Target, an anti-sigma factor antagonist from a Bacillota bacterium: MEQQFKVLDDVLLVSLTGELDLHTSKPMKDSIDNYLKENPKIKNILMDLEYVDFIDSTGLVVIIGRYRAIQERGGKLIFVKASPRVKRLLEISGVERIASFVDSTNEALLKLGRDSSGR

Starting binder, a nanobody: QVQLVESGGGLVQTGGSLRLSCAASGRTFSIFGMGWFRQAPGKEREFVSSIIEIVPLTFYANSVKGRFTISRDNAKNTVYLQMNSLKAEDTAVYYCAASEEDSVEYSSPGVYDYWGQGTQVTVSS

The predicted pose of the binder on its target:
């Protein structure tokens, strides 16, 4: 399981590869929480799910908990490039009520009212 | 602080039904999840079911799947456990629990911050 994090102004980009389960979800939780603590300006989380194969119940709990953390800051949770299988799993779990699904990072930034051209 | 009060326990015949209620009061906006545990004499407290507040994601112990249903009434800050097809092994004190933080160990009693006093459920043959 690879996890990569990048701060872009008020956005934390989380890129994940592999499975979100009991073993991998806790390190992800701890990393995101540390970034939020050390970067008070972060309001939004973009989760790139392109290479995520599976999410179990522990992964769902961690995702929902991170949404609560950024909601307290007035921010949004956006999933990027979720496969049809993973998107359906998140929709059945009810997560679509708290997060948006987009096909690219640029589309996610547009939903946040941001523009790489300097507008 | 959060206070939890269970109700709805009692004596019921095998195959019967009961509905437990857990009313939450105090700083209920701080609750991440709520759940039910049970403890029979001589046994450890065991997980029955839980529900997350923000998203109605529910979890069940294998022993109760298909027979018990957890639900929530946000307007009343109340969680319910509908128990159908009751068996003698369901006899226990049922405890309501609430947690403020998310935890992947939602079936562990140790991750819950608040507990009710318990309500007795007795299933007779």
């Amino acid at each position: 399981m690879e996890q990569q994090f990048k701060v872009l102004d008020d956005v934390l980009l989380v890129s994940l590869t592999g499975e979100l389960d009991l073993h991998t979800s806790k390190p992800m939780k701890d990393s995101i929480d540390n970034y939020l603590k050390e970067n008070p300006k972060i309001k939004n989380i973009l989760m790139d799910l392109e290479y995520v194969d599976f999410i179990d119940s522990t992964g769902l709990v961690v995702i929902i908990g991170r949404y609560r953390a950024i909601q307290e800051r007035g921010g949004k949770l956006i999933f990027v490039k979720a496969s049809p299988r993973v998107k359906r799993l998140l929709e059945i779990s009810g997560v679509e009520r708290i997060a948006s699904f987009v096909d690219s990072t640029n589309e996610a930034l547009l939903k946040l009212g941001r523009d790489s051209s300097g507008r | 602080q959060v206070q939890l009060v269970e109700s709805g326990g009692g004596l019921v015949q095998t195959g019967g039904s009961l509905r437990l209620s857990c009313a939450a009061s105090g700083r209920t906006f701080s609750i991440f999840g709520m759940g039910w545990f049970r403890q029979a004499p001589g046994k450890e407290r065991e997980f029955v079911s839980s529900i997350i507040e923000i998203v109605p994601l529910t979890f069940y112990a294998n022993s109760v799947k298909g027979r018990f249903t957890i639900s929530r009434d946000n307007a009343k800050n109340t969680v319910y456990l509908q128990m159908n097809s009751l068996k003698a092994e369901d006899t226990a004190v049922y405890y309501c629990a609430a947690s403020e933080e998310d935890s992947v160990e939602y079936s562990s009693p140790g991750v819950y911050d608040y507990w009710g006093q318990g309500t007795q459920v007795t299933v007779s043959s």

The site lay mostly on the target's helices. It combined nonpolar residues (L22, L60, V61, V62, I64, V95, I98), small ones (S57, T58, G65, S93 and the loop residue G94) and basic ones (K26, K29, R66, R68, R97). The nanobody met it with all three binding loops: F32 in CDR1, I52, I54, V55, L57 and F59 in CDR2, and E100, D102, V104 and Y106 in CDR3. Numbering is sequential along each chain, and every mutation is in the binder.

All structures and binding effects described here were computed, and none was measured.

## Candidate 1: S30→L + I52→S + D102→S

In the starting design, S30 grazed the target's R68 and I52 packed against its I64. D102 lay against target G65 and formed a salt bridge with R66.

With these mutations, the predicted complex seemed far more loosely bound. No reliable pose emerged, so new contacts could not be read. Losing a charge pair and a nonpolar contact together may have been too costly, but the effects could not be separated.

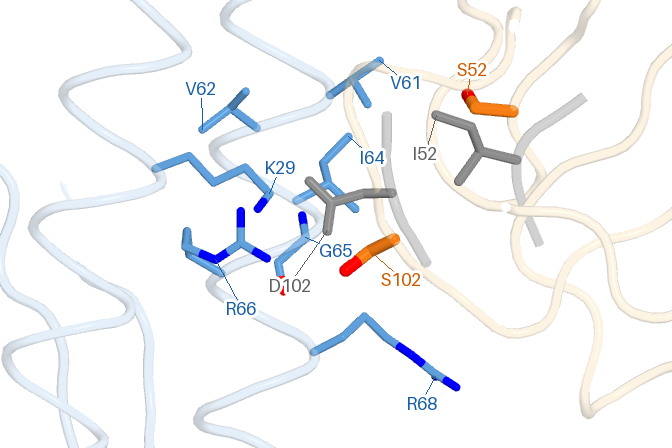
D102→S and I52→S near target K29, I64, G65 and R66, with old side chains gray, new ones orange and target residues blue. Here and below, any dashes link polar atoms that lie close in one sampled model; the text counts only contacts that most of the models share.

## Candidate 2: S30→Q + D102→W

This pair again replaced S30, at the fringe beside target R68, and D102, the partner of target R66.

Predicted binding was severely impaired, and the binder found no dependable placement. Tryptophan is bulky and uncharged, so it could not have replaced the salt bridge, though Q30 may also have contributed. The starting design remained the best so far.

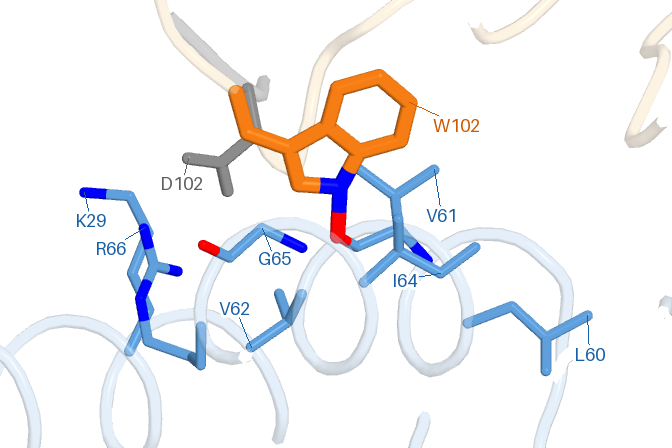
D102→W beside target K29, V62, G65 and R66.

## Candidate 3: G33→M + L57→V + V104→I + E105→P

G33 and E105 had no stable contact with the target. Binder L57 rested on target L60 and S93, and V104 on target L22 and T58.

This candidate was predicted to bind better than the starting design. I104 kept the old contacts and reached target V61 and V62, P105 met L22, and V57 shifted to I64, while M33 made no lasting contact. Binder D102 gained a salt bridge to K29 and Y106 packed against target S57, although V55 left G94. Fuller coverage of the nonpolar surface by CDR3 was a plausible cause, but no mutation was tested alone. All four were carried forward.

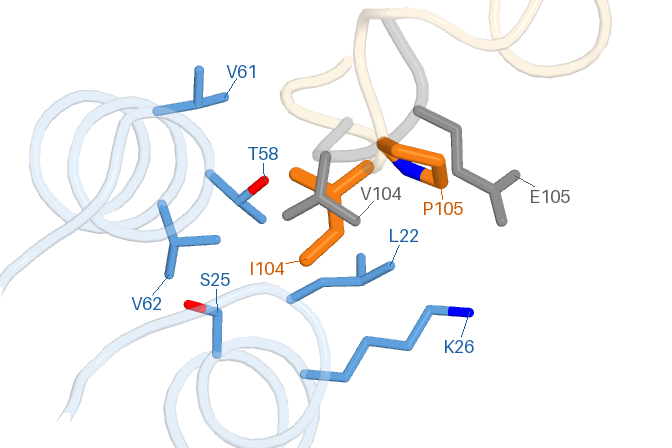
V104→I and E105→P facing target L22, T58, V61 and V62.

## Candidate 4: F59→H + D102→S + I104→P + P105→G

In the best design so far, F59 covered target S57 and V61, and D102 paired with K29 and R66. I104 and P105 shared target L22, with I104 also reaching T58, V61 and V62.

The prediction was reduced binding. H59 only brushed the target, and S102 offered a hydrogen bond to R66 in place of the salt bridges. P104 touched target S25, T58 and V62, but neither it nor G105 held L22. Binder Y106 picked up target T58, apparently too little to offset the weaker charge pairing and packing.

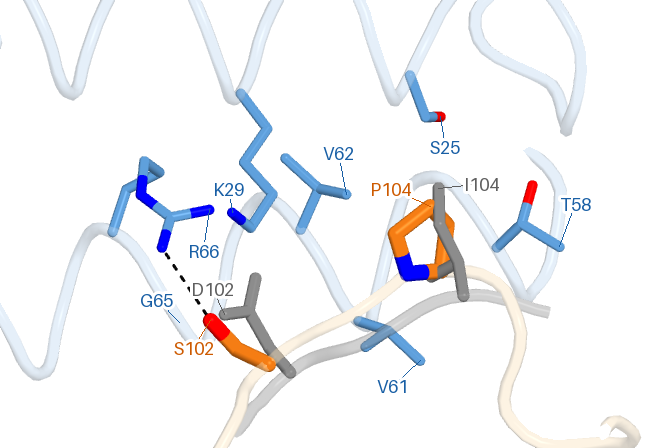
I104→P and D102→S near target S25, K29, T58, V62 and R66.

## Candidate 5: F32→M + I104→L + Y106→I

F32 spanned target V61, I64, G65 and R68, and I104 covered the patch around L22 and V62. Y106 lay on target S57 and V61 and hydrogen-bonded to that serine.

The modelled complex seemed much more loosely bound. M32 kept only I64 and R68, L104 touched K26 and T58, and I106 held only V61. Binder V55 regained G94, but D102 lost its bridge to K29 and its contact with G65, and P105 left L22. All three replacements were hydrophobic, which suggested that shape mattered as well as greasiness.

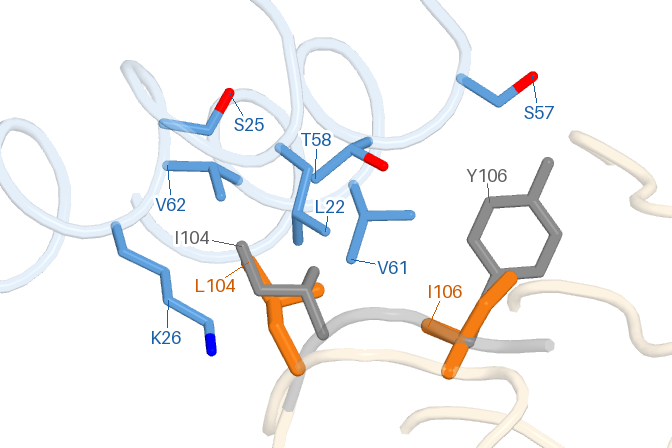
I104→L and Y106→I near target L22, K26, S57, T58 and V61.

## Candidate 6: E100→L + Y106→F

E100 hydrogen-bonded to target R68 through the backbone. Y106 presented its ring to target S57 and V61, along with its hydrogen bond to S57.

Binding was predicted to improve. L100 kept the backbone bond, which needs no particular side chain. F106 kept the ring packing without the hydrogen bond, so the tyrosine hydroxyl appeared dispensable. Binder I104 lost V61, and the contacts did not explain the gain. Both mutations joined the best design so far.

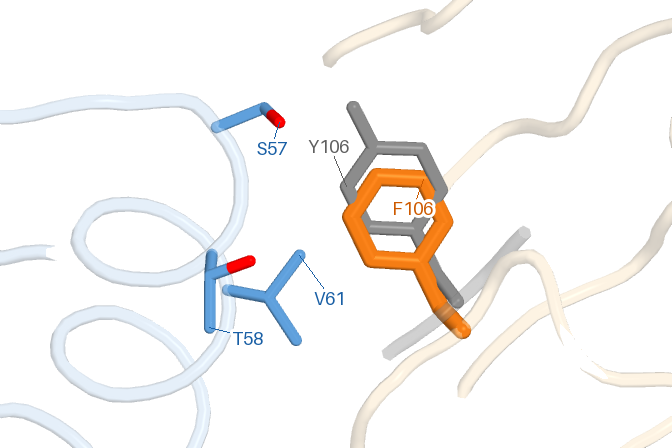
Y106→F against target S57, T58 and V61.

## Candidate 7: E53→W + S99→A + G110→D

E53 in CDR2, and S99 and G110 in CDR3, had no persistent contact with the target.

Predicted affinity was about equal to that of the best design so far. None of the replacements engaged the target either, not even the large tryptophan, which probably explained the indifference. The mutations were not kept.

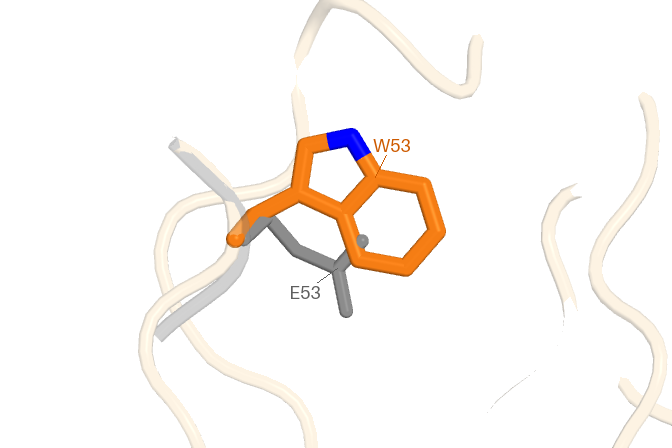
E53→W, with no target residue close enough to be drawn.

## Candidate 8: F32→L + V57→P + I104→H + F106→A

These mutations touched all three loops. F32 lay across the target helix from V61 to R68, and V57 touched I64. I104 sat among target L22, S25, K26, T58 and V62, and F106 on S57 and V61.

The computed result was a sharp loss of binding, with no credible pose. Removing two aromatic rings and making position 104 more polar probably stripped away much of the packing, and proline may have strained CDR2.

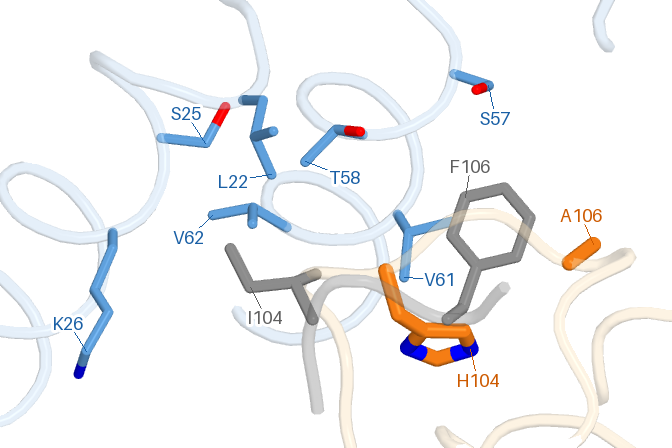
I104→H and F106→A near target L22, S57, T58, V61 and V62.

## Candidate 9: I52→N + G110→D + V111→H

I52 was by now packed against target V61 and I64. G110 and V111 made no regular contact with the target.

With these mutations, the modelled complex seemed more tightly bound. N52 still touched V61 and I64, while D110 and H111 stayed off the target. Binder V55 gained I64, G94 and V95; meanwhile M33 lost a contact with V61, V57 left I64, and D102 lost a backbone hydrogen bond to K29. CDR2 may have settled into a better fit, though the responsible mutation was unclear, and G110→D had already appeared in a neutral candidate. All three were carried forward.

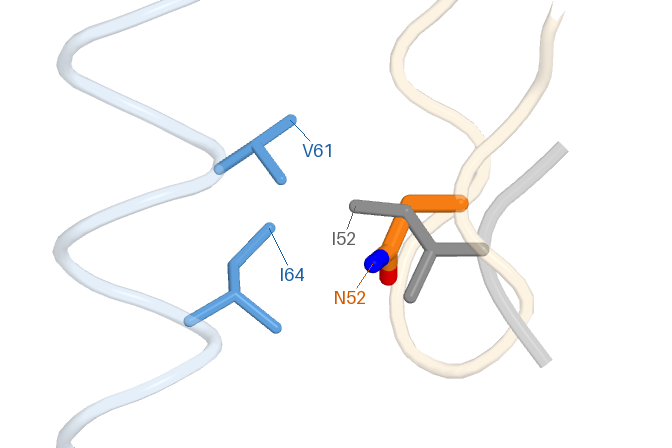
I52→N next to target V61 and I64.

## Candidate 10: F32→W + F106→L

F32 covered target V61, I64, G65 and R68, while F106 now rested on target T58 and V61.

Predicted binding was impaired. W32 touched the same residues as phenylalanine had, but L106 kept only V61. Binder N52 lost V61 and I64, and D102 no longer packed against K29. The larger ring may have displaced its neighbours, or leucine may have covered too little surface.

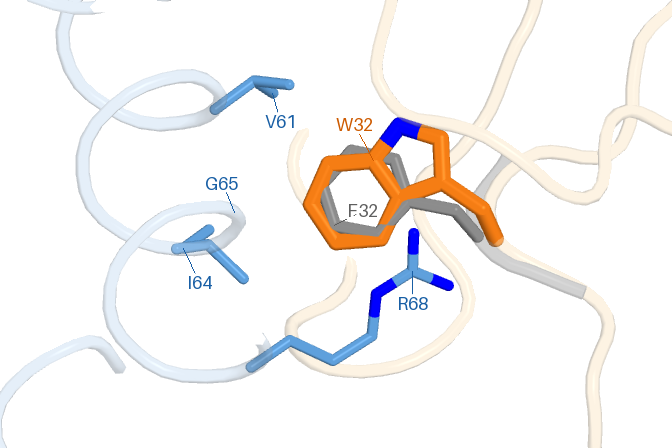
F32→W over target V61, I64, G65 and R68.

## Candidate 11: I54→V + V57→A + I104→D + P105→T

I54 leaned on target I64, Y67 and R68, and V57 now on target S57, L60 and V61. I104 occupied the patch between L22 and V62, and P105 just reached L22.

This candidate was expected to bind far worse than the best design so far, and its placement was uncertain. Shorter CDR2 side chains probably left gaps, while aspartate at 104 would have put a charge against nonpolar surface, at a cost in lost hydration.

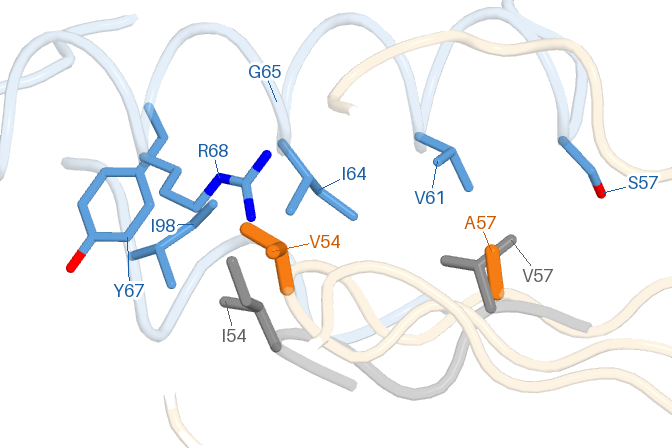
I54→V and V57→A, with the variant laid onto the earlier design's pose, near target S57, V61, I64, Y67 and R68.

## Candidate 12: V55→K + L100→F + E101→T + P105→R

V55 nestled among target I64, G94, V95 and I98. L100 made the backbone bond to R68, while E101 and P105 lightly touched R68 and L22, respectively.

The prediction was a large drop in binding, without a trustworthy pose. Lysine seemed ill suited to the nonpolar recess around V55. The set also added positive charge and removed an acid opposite a basic site, which may have compounded the damage.

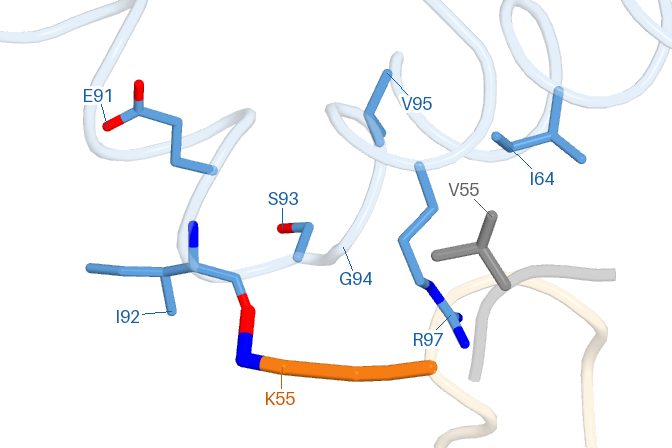
V55→K near target I64, G94, V95 and R97.

## Candidate 13: F32→K + P56→D

F32 lay along the target helix at V61, I64, G65 and R68. P56 in CDR2 made only glancing contact with target R97.

The complex was predicted to be far more loosely bound, and no convincing arrangement was found. Lysine would have traded a flat ring for a positive charge near R68. Any attraction between D56 and R97 did not rescue it, and losing proline may itself have loosened the loop.

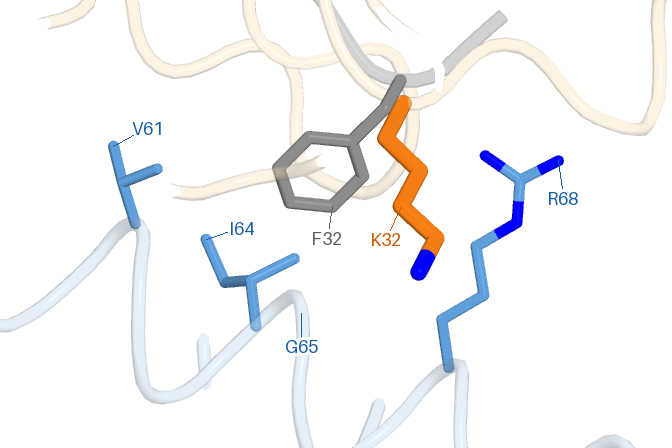
F32→K beside target V61, I64, G65 and R68.

## Candidate 14: I54→M + V55→F + V57→S + I104→D

I54, V55 and V57 formed a nonpolar strip, meeting target Y67, I98 and L60, respectively, among other residues. I104 covered target L22 and V62.

Computed binding was badly impaired, again with no reliable pose. Phenylalanine may have overfilled the space at 55, and serine offered little packing at 57. I104→D had now appeared in two heavy losses, though never alone.

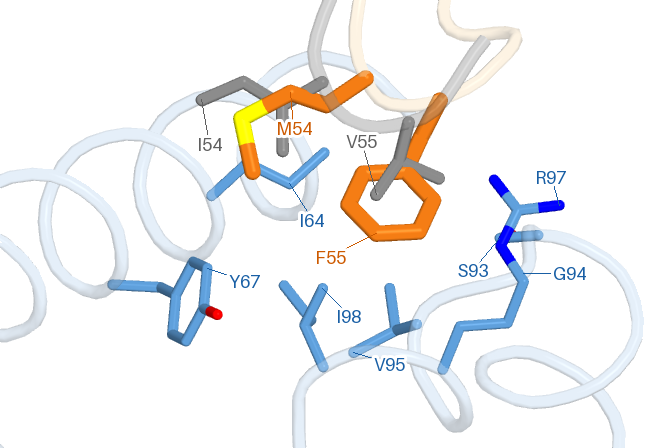
V55→F and I54→M near target I64, Y67, G94, V95 and I98.

## Candidate 15: F32→L + D102→H

F32 supplied the ring over target G65 and its neighbours, and D102 bridged target K29 and R66.

Predicted affinity fell far below that of the best design so far, and the binder could not be placed with confidence. Histidine lacks the negative charge that suits those basic residues, and leucine lacks the broad face of phenylalanine. Either loss could have been responsible.

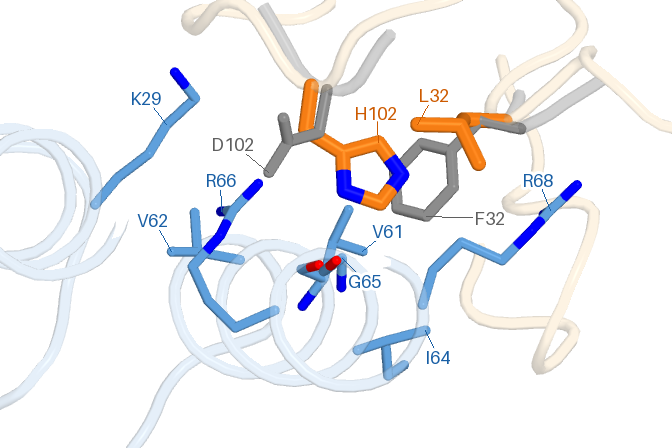
D102→H and F32→L near target K29, V61, G65, R66 and R68.

## Candidate 16: S30→N + F32→L + F59→M

S30 skimmed target R68, next to the footprint of F32 on V61, I64, G65 and R68. F59 covered target S57, T58 and V61.

The prediction was greatly reduced binding. L32 retained only R68 and M59 only target S57, so both had left V61. New backbone hydrogen bonds joined N30 to R68 and binder T58 to target S57, but they apparently could not replace the aromatic packing.

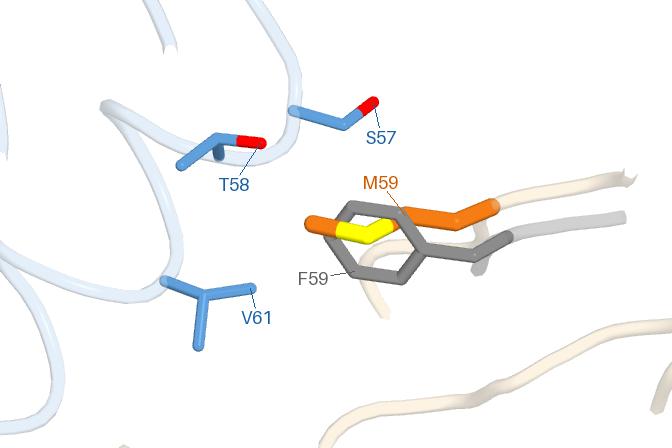
F59→M against target S57, T58 and V61.

## Candidate 17: V55→I + F59→W

Both mutations enlarged a CDR2 side chain. V55 sat against target I64, G94, V95 and I98, and F59 against target S57, T58 and V61.

The modelled complex seemed much more loosely bound. I55 exchanged V95 for R97, and W59 gained a hydrogen bond to target S57 but lost T58. Both spots may have had little spare room, although such modest contact changes did not fully explain so large a loss.

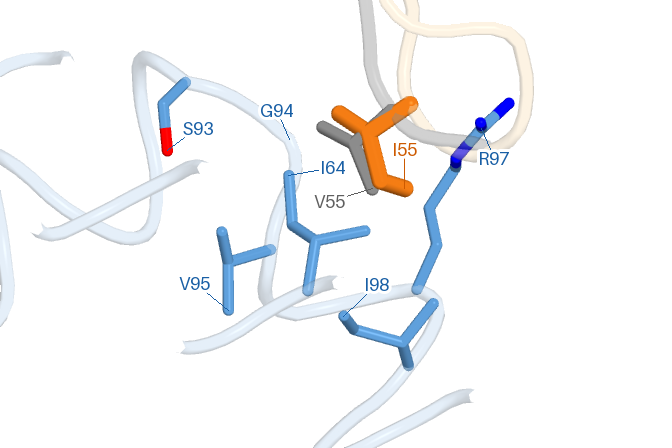
V55→I among target I64, G94, V95, R97 and I98.

## What this target wants

Candidate 9 was the best design overall, with a confidently modelled interface and predicted binding far better than the start. It carried G33→M + I52→N + L57→V + E100→L + V104→I + E105→P + Y106→F + G110→D + V111→H.

Final sequence: QVQLVESGGGLVQTGGSLRLSCAASGRTFSIFMMGWFRQAPGKEREFVSSINEIVPVTFYANSVKGRFTISRDNAKNTVYLQMNSLKAEDTAVYYCAASLEDSIPFSSPDHYDYWGQGTQVTVSS

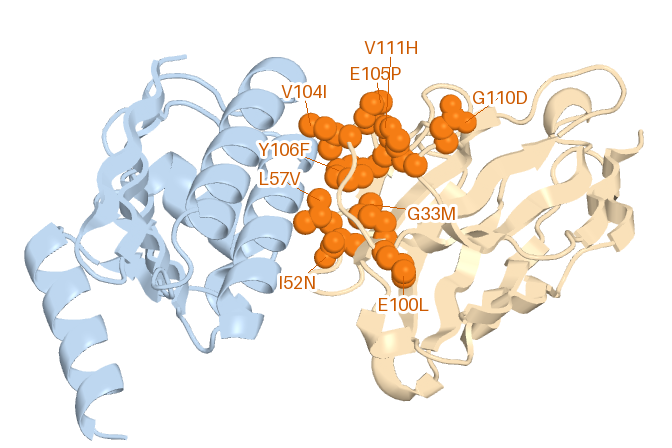
The whole final complex, with the target pale blue, the binder pale orange and side chains that differ from the start as orange spheres.

Because mutations always came in groups, the preferences at single positions were inferences. The predictions favored phenylalanine at binder positions 32, 59 and 106, all packed against target V61. Tyrosine also served at 106, but candidates with nonaromatic residues at these positions, or tryptophan at 32 or 59, fared worse.

They favored compact, branched nonpolar side chains around those rings: I54 against target I64 and Y67, V55 in the recess by V95 and I98, V57 on L60, and I104 on L22 and V62, with P105 alongside. They also favored aspartate at 102, between target K29 and R66, since every candidate that replaced it lost ground. Position 100 bonded to R68 through the backbone with either glutamate or leucine, and position 52 accepted asparagine.

The predictions argued against putting charges on the nonpolar patches, adding bulk at 55, and giving up ring packing for extra hydrogen bonds.